Interviewer: A lone phenylalanine sits in a loop beside charged residues on our target, holo-[acyl-carrier-protein] synthase from Clostridium botulinum.

The target sequence is: MIKGIGTDIVEIERIKKAIESNPNFINRFFTEKEIEYFKLRKFNANTISGNFAAKEAVSKALGSGFRGFGLMDIEVLRDELGKPIVNLSDKLYKMFNLDNYNIFISISHSNTDAIAYAIIEVI

The starting antibody Fv is: VH: QVQLVQSGAEVKKPGSSVKVSCKASGYTFTDYDIHWVRQAPGQGLEWIGVIDPEDGATAYNQKFKGRATITADKSTSTAYMELSSLRSEDTAVYYCARDFLTEENPNVLLAVWGQGTLVTVSS VL: QIQLTQSPSSLSASVGDRVTITCSASSSIHHSYWYQQKPGKAPKAWIYKTSNLASGVPSRFSGSGSGTDYTLTISSLQPEDFATYYCQQDFVYPFTFGGGTKVEIK

Computed backbone of the complex, before any changes:
């Protein structure tokens, strides 16, 4: 059973400008593992924007947006095949009672925008 | 043994271009990135940019945007850095360096360095 | 870009001295990286991910730090340690280096 769906679209140039104007943007909003992944991708703005959009999409799928938790509570990585995967903080599992749920995300981008959507289903 | 062997010293006039080569051996060329770093006489180190030889993806220090071009030739295991519109302040030793960044070792340590190529820009 | 400020820019020390070099970042970084360079030679990888010694680096060297402040320490300076040391950040592009610390014989 689908518990929630969320989507988000992010302007890549806005993310580029945020990174250029404030080096702490990356450190505030992305986990160390996400930053390690960005290094492998040469800090490609599409990749960073996609991860940002995915975090937003997950927050919307939970039904609240970012209320009581932040972007650091949602970690977006890739598996061996390059498929996006989501890791959540213990705080989110408690807050939304997620032990019996699966979360799936998909990320795509054009030259100008990154889009992500998230699906939460009941196991 | 992993080695990076660079082309020889160059003397150039202002306004011209230089292309420095960096031949890699002792490892699979496409497995690791090649960085370019320069050092003016008596000065510190300055990062120019990086290339992923597998797909040709590059990133540049904004200071050199529009003047520096980094390329790689898989068939010869050779990376190149071309710097155009040369000025006297471009006089430096130019180094190529291979990192060690992998999914298993997510750090950008410049582990192996070429011997350096002195580029002198004078009239 | 993230600026790295090394201190001191140079120092004079005797064999056996304890030497500490600092690297201060203009904004928070996760790790520091260090290189040793002797005159006329390419830099050598020395310390990575703040505290890990590169292959062949003597155990008298150590690295530490977090946030904006990082150090390289030599517990007992040896004749072969007289060189210039550079810190580096790999957090965001462009990668940047500190201005260097020259360690000289007193």
């Amino acid at each position: 059973m689908i518990k929630g769906i969320g989507t988000d679209i992010v302007e890549i140039e806005r993310i580029k400008k945020a990174i250029e104007s404030n080096p702490n943007f990356i450190n505030r909003f992305f986990t160390e593992k996400e930053i390690e992944y960005f290094k492998l991708r040469k800090f490609n703005a599409n990749t960073i924007s996609g991860n940002f959009a995915a975090k937003e999409a997950v927050s919307k799928a939970l039904g609240s947006g970012f209320r009581g938790f932040g972007l650091m509570d949602i970690e977006v990585l890739r598996d061996e095949l390059g498929k996006p995967i989501v890791n959540l903080s213990d705080k989110l599992y408690k807050m939304f009672n997620l032990d019996n749920y699966n979360i799936f995300i998909s990320i795509s981008h054009s030259n100008t925008d990154a889009i992500a959507y998230a699906i939460i289903e009941v196991i | 043994q992993v080695q990076l062997v660079q082309s020889g010293a160059e003397v150039k006039k202002p306004g011209s271009s230089v292309k420095v080569s960096c031949k890699a051996s002792g490892y699979t060329f496409t497995d690791y990135d090649i960085h370019w770093v320069r050092q003016a006489p008596g000065q510190g180190l300055e990062w120019i940019g990086v290339i992923d030889p597998e797909d040709g993806a590059t990133a540049y220090n904004q200071k050199f945007k529009g003047r520096a071009t980094i390329t790689a030739d898989k068939s010869t295991s050779t990376a190149y850095m071309e710097l155009s519109s040369l000025r006297s302040e471009d006089t430096a030793v130019y180094y190529c360096a291979r990192d060690f960044l992998t999914e298993e070792n997510p750090n950008v340590l410049l582990a192996v360095w070429g011997q350096g190529t002195l580029v002198t820009v004078s009239s | 870009q993230i600026q790295l400020t090394q201190s001191p820019s140079s120092l004079s020390a005797s064999v056996g001295d304890r030497v500490t070099i600092t690297c201060s970042a203009s904004s928070s970084i996760h790790h520091s990286y260090w290189y040793q360079q002797k005159p006329g030679k390419a830099p050598k990888a020395w310390i990575y991910k703040t505290s890990n010694l590169a292959s062949g680096v003597p155990s008298r060297f150590s690295g530490s730090g977090s946030g904006t402040d990082y150090t390289l320490t030599i517990s007992s300076l040896q004749p072969e340690d007289f060189a210039t040391y550079y810190c580096q950040q790999d957090f965001v592009y462009p990668f940047t280096f500190g201005g260097g610390t020259k360690v000289e014989i007193k």

Designer: The structures and binding outcomes here are computed estimates, and none has been measured. H: and L: mark the binder's heavy and light chains, and target residues have no prefix. Numbering is sequential along each chain.

Interviewer: Take H:V50→T/L:Y33→W, in CDR-H2 and CDR-L1. Should this variant bind worse than its parent, the best design so far?

Designer: The starting design has no reliable pose, so the original contacts are unknown. Yes, it is predicted to bind worse. Its own placement is also uncertain, leaving the loss unexplained. The parent stays.

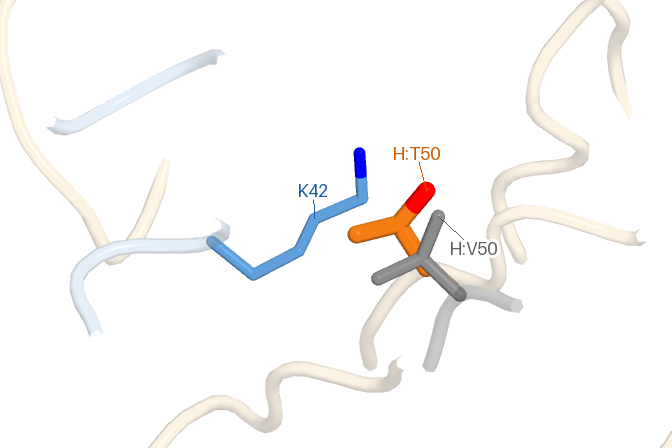
H:V50→T near target K42, with the old side chain gray, the new one orange and target residues blue. Each close-up shows one of several predicted models, with close polar atoms joined by dashes; the description keeps to bonds found in a majority of the models.

Interviewer: H:A57→E replaces a CDR-H2 alanine whose contacts are likewise unknown. Does it hold on as well as before?

Designer: Yes, and even better in the prediction. The glutamate lies against K42 and hydrogen-bonds to N44. A longer, acidic side chain probably suits this basic loop. This becomes the parent.

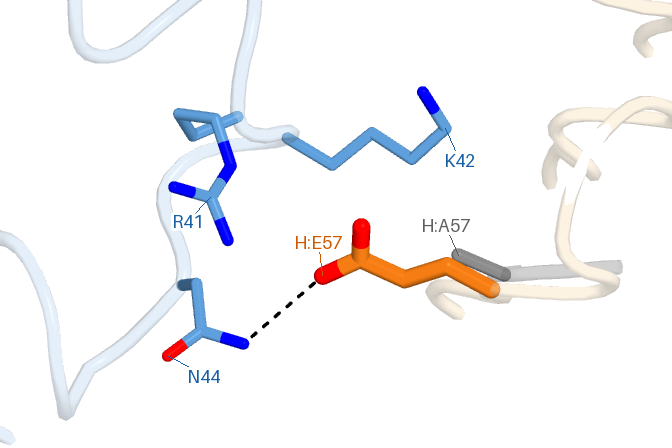
H:A57→E with target R41, K42 and N44.

Interviewer: In CDR-H3, H:L101 rests on the helical residues K39 and L40. Is H:L101→T the better binder?

Designer: No, predicted worse, with no dependable pose. Threonine may be too short and polar to cover L40 and the lysine's hydrocarbon stem.

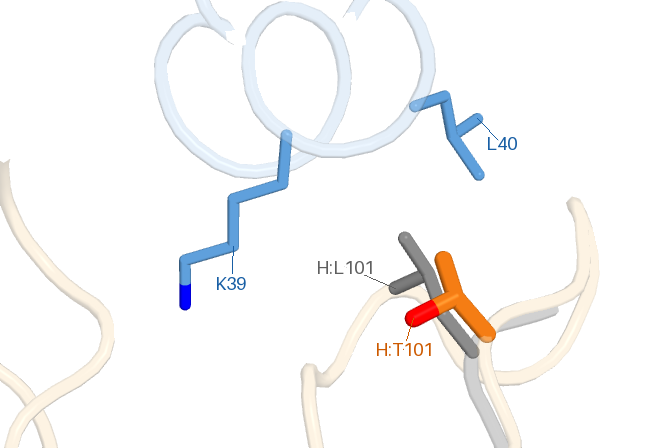
H:L101→T with target K39 and L40.

Interviewer: H:P106, also in CDR-H3, sits against E36, and its backbone hydrogen-bonds to K39. Should H:P106→N bind worse?

Designer: Yes, it is expected to, and its placement is unclear. Proline restricts the backbone and may hold the loop in shape for those contacts.

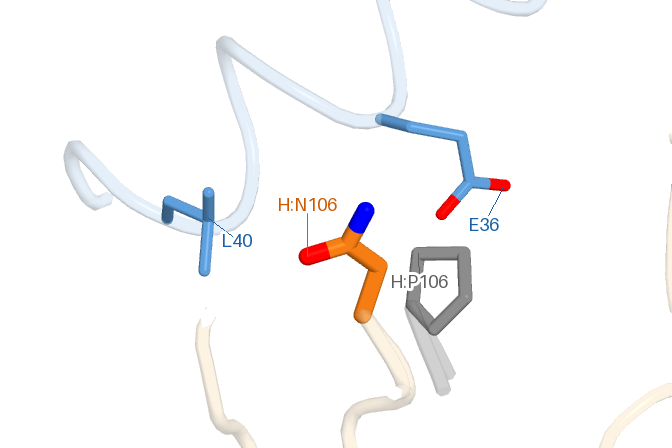
H:P106→N with target E36 and L40.

Interviewer: H:T102 grazes L40, while L:V92 in CDR-L3 brushes I26 and F43. Does H:T102→V/L:V92→I hold on as well?

Designer: No, it is modelled to hold on far less well, without a settled pose. This variant alone cannot tell us which edit is responsible.

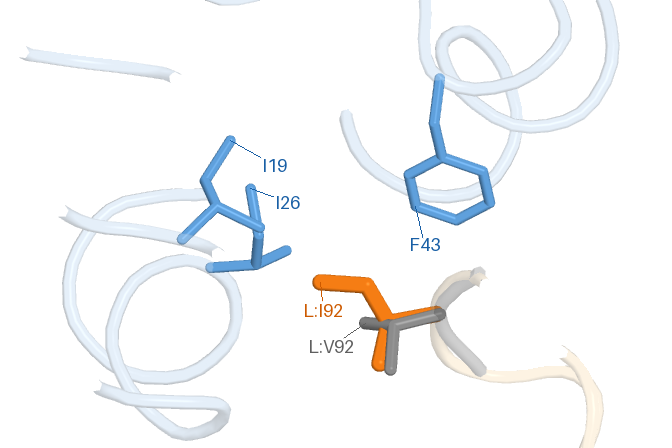
L:V92→I with target I19, I26 and F43.

Interviewer: Back to the leucine on K39 and L40. Is H:L101→E predicted to be better?

Designer: No, predicted far worse, and it cannot be placed reliably. Despite the nearby lysine, glutamate loses as threonine does, which suggests that nonpolar packing matters here.

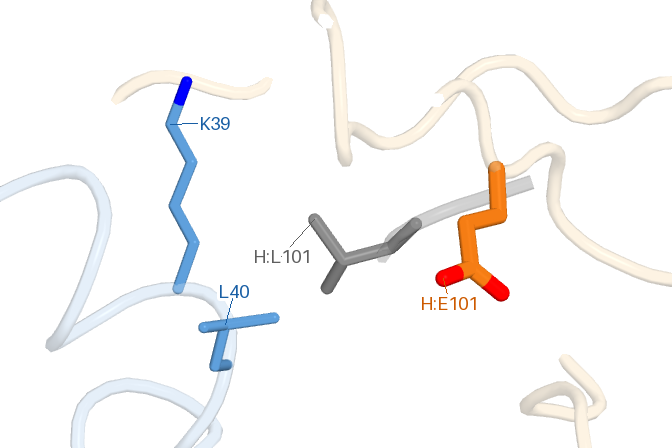
H:L101→E laid onto the parent's pose, with target K39 and L40.

Interviewer: L:D90 in CDR-L3 forms a salt bridge with K39. Should L:D90→Y bind worse than the parent?

Designer: Yes, far worse by prediction, with no clear pose. Tyrosine removes the charge and adds bulk, and either could be costly.

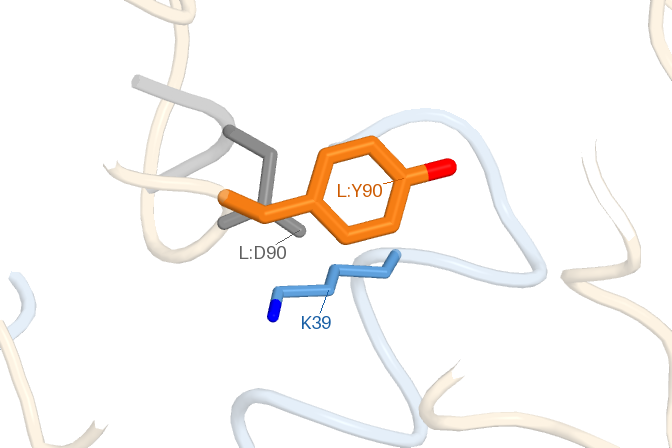
L:D90→Y with target K39.

Interviewer: H:A59 in CDR-H2 only just reaches K42. Does H:A59→W keep the same hold?

Designer: No, its computed hold is weaker and its contacts are uncertain. There may be too little room for tryptophan beside K42.

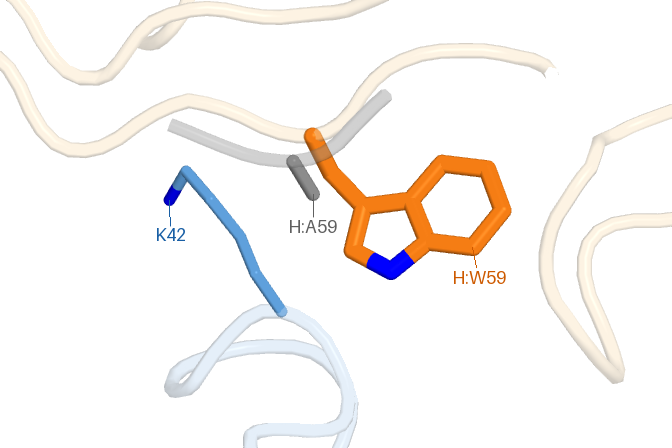
H:A59→W with target K42.

Interviewer: H:P106→K replaces the proline that meets E36 and K39. Is this the better binder?

Designer: No, predicted far worse, without a trustworthy pose. Both replacements lose proline's rigidity, and lysine may also be repelled by K39, even with E36 close by.

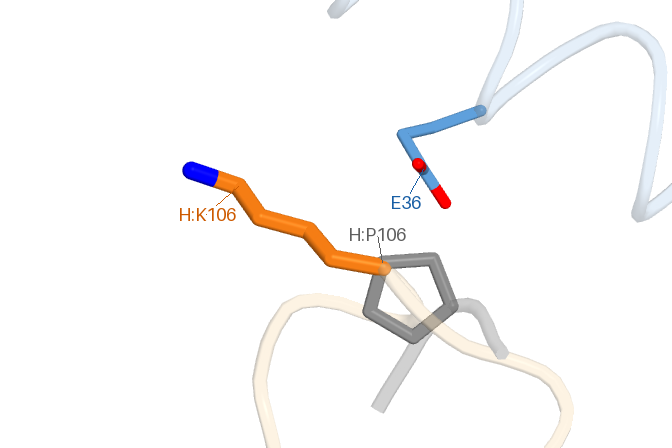
H:P106→K with target E36.

Interviewer: Consider H:T102→V alone, at that light contact with L40. Should it bind worse?

Designer: Yes, predicted far worse, so this edit is damaging even without L:V92→I. No reliable pose emerges. Valine is about threonine's size but lacks its hydroxyl, which might support the CDR-H3 loop.

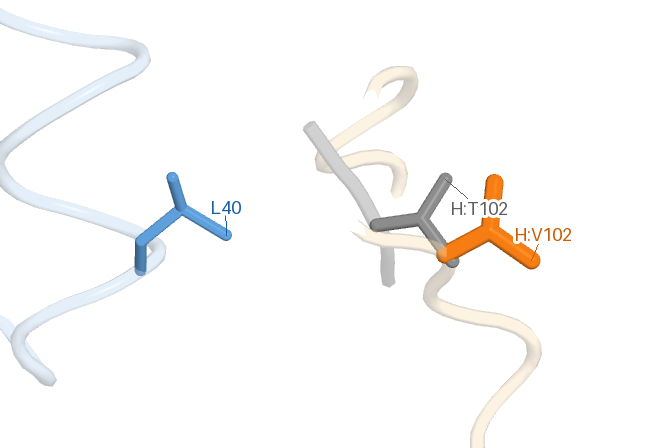
H:T102→V with target L40.

Interviewer: H:T102→Q keeps that neighbour of L40 polar. Does it hold on as well as the parent?

Designer: No, it is expected to hold on far less well, and its pose is unresolved. Threonine's shape and hydroxyl may both matter, though its slight target contact explains neither loss.

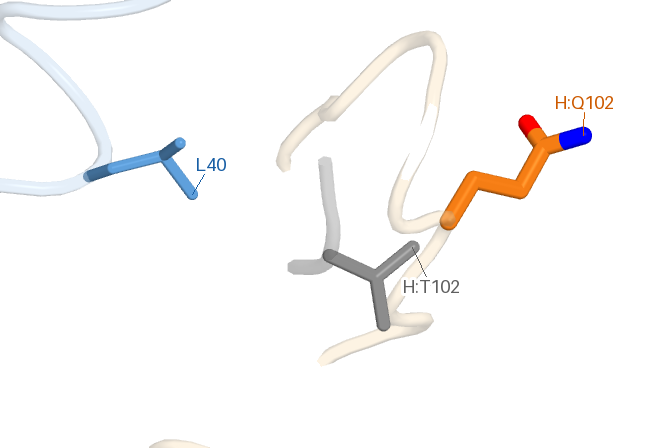
H:T102→Q with target L40.

Interviewer: L:V92 brushes I26 and F43, and L:Y93 lies against K42 and F43. Is L:V92→N/L:Y93→L the better binder?

Designer: Yes, predicted far better. L:N92 lightly contacts I19, P23, I26 and F43, while L:L93 keeps only F43. Elsewhere, L:F95 gains packing against F43, and L:D90 against K39. The smaller leucine may let CDR-L3 settle closer, but neither edit can be credited alone. Both carry forward.

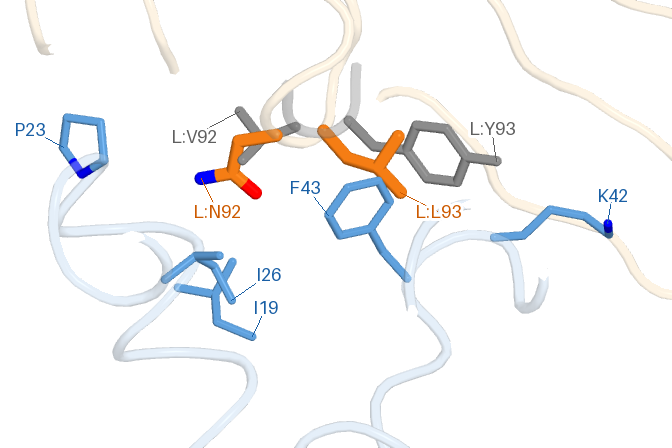
L:V92→N/L:Y93→L with target I19, P23, I26, K42 and F43.

Interviewer: In this parent, H:E57 forms a salt bridge with R41 besides meeting K42 and N44. L:S27 in CDR-L1 skims P23 and N24. Should H:E57→H/L:S27→N bind worse?

Designer: Yes, the prediction is worse. Histidine only grazes R41 and K42. L:N27 rests on P23 and hydrogen-bonds to N24, and L:N92 gains a hydrogen bond to the P23 backbone. Losing the glutamate's interactions plausibly outweighs these gains, though the edits are not separated.

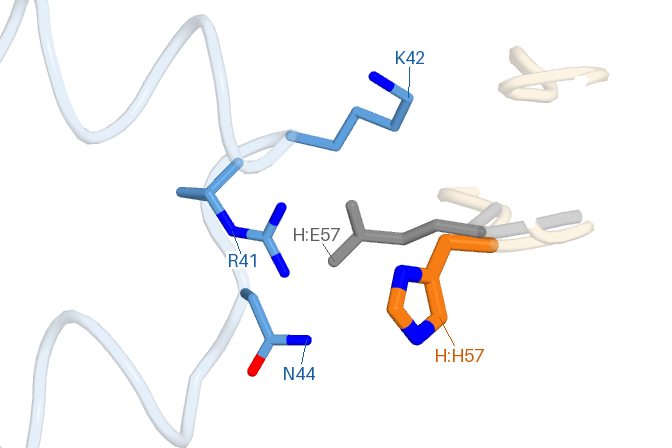
H:E57→H with target R41, K42 and N44.

Interviewer: H:D52 in CDR-H2 sits against K42. Does H:D52→Q hold on as well?

Designer: No, it is modelled to hold on less well, although glutamine hydrogen-bonds to K42 and H:D33 gains packing there. The lysine probably prefers a charged partner.

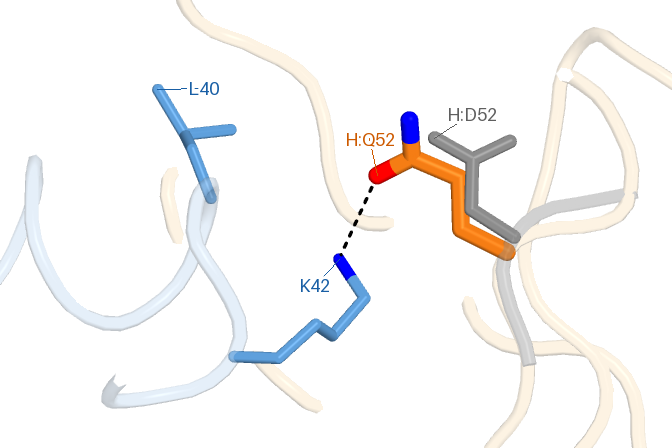
H:D52→Q with target L40 and K42.

Interviewer: H:L101 covers K39 and L40, and L:Y33 just reaches K39. Is H:L101→F/L:Y33→A predicted to be better?

Designer: No, predicted far worse. Phenylalanine keeps only L40, and alanine makes no steady contact. L:N92 gains its bond to the P23 backbone, but H:E103 loses its packing against L40, and H:P106 its backbone bond to K39. Either edit could be unsettling CDR-H3 on the helix.

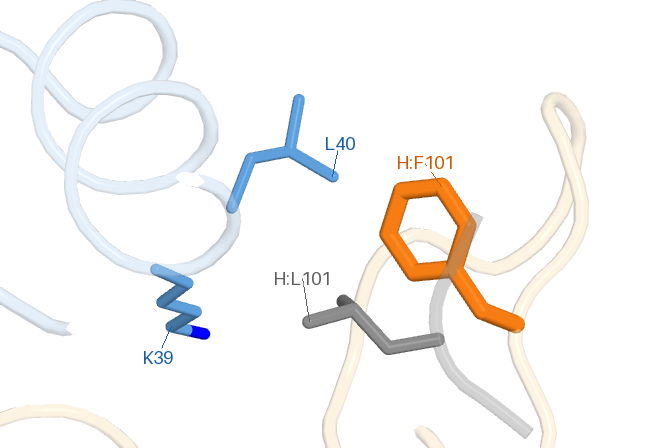
H:L101→F with target K39 and L40.

Interviewer: L:F91 in CDR-L3 lies against the helical residues N27 and I35. Should L:F91→L bind worse?

Designer: No, it is predicted to bind better. Leucine keeps both contacts. H:D52 gains a salt bridge with K42, the L:S28 backbone hydrogen-bonds to N27, and L:N92 bonds to the P23 backbone. Less bulk may let the surrounding loops seat better. This becomes the parent.

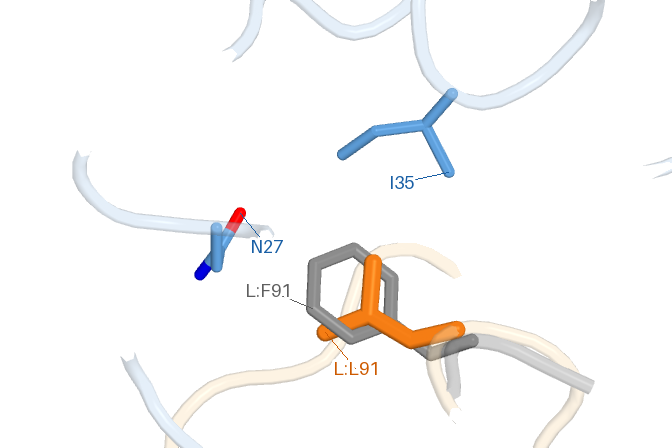
L:F91→L with target N27 and I35.

Interviewer: L:S27 still skims P23 and N24. Does L:S27→R hold on as well as before?

Designer: No, its computed hold is weaker. Arginine presses against both and hydrogen-bonds to N24, but the L:S28 backbone bond to target N27 disappears. As in the asparagine variant, added contact here brings no overall gain, perhaps because a larger residue shifts CDR-L1.

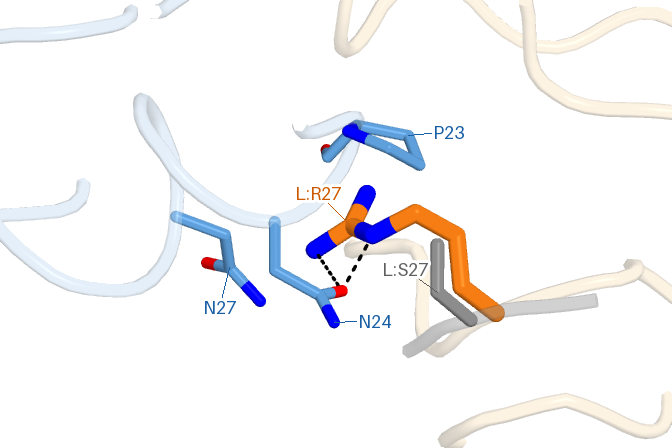
L:S27→R with target P23, N24 and N27.

Interviewer: Which design ranks best overall?

Designer: The one carrying H:A57→E/L:F91→L/L:V92→N/L:Y93→L. It is predicted to bind far better than the start, with a confidently modelled interface.

Its sequence is: VH: QVQLVQSGAEVKKPGSSVKVSCKASGYTFTDYDIHWVRQAPGQGLEWIGVIDPEDGETAYNQKFKGRATITADKSTSTAYMELSSLRSEDTAVYYCARDFLTEENPNVLLAVWGQGTLVTVSS VL: QIQLTQSPSSLSASVGDRVTITCSASSSIHHSYWYQQKPGKAPKAWIYKTSNLASGVPSRFSGSGSGTDYTLTISSLQPEDFATYYCQQDLNLPFTFGGGTKVEIK

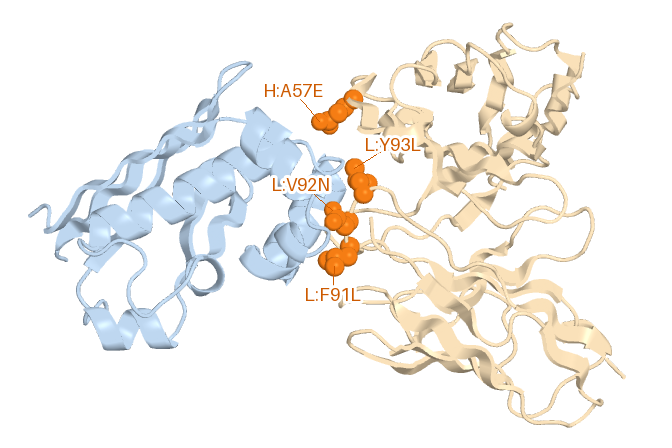
The final complex, with the target pale blue, the binder pale orange and side chains that differ from the start as orange spheres.

Interviewer: What does this target want from a binder?

Designer: The predictions favor acids facing its basic residues: L:D90 at K39, H:E57 at R41, and H:D33 and H:D52 at K42. They favor nonpolar packing from H:L101 on K39 and L40, L:L91 on N27 and I35, and L:L93 and L:F95 on F43. Hydrogen bonds add to this, from L:N92 to the P23 backbone and from L:H30 and the L:S28 backbone to N27.

They also favor keeping H:T102 and H:P106, possibly for loop shape. They disfavor removing the interface acids, making H:L101 polar, or putting bulky side chains at H:A59 or L:S27.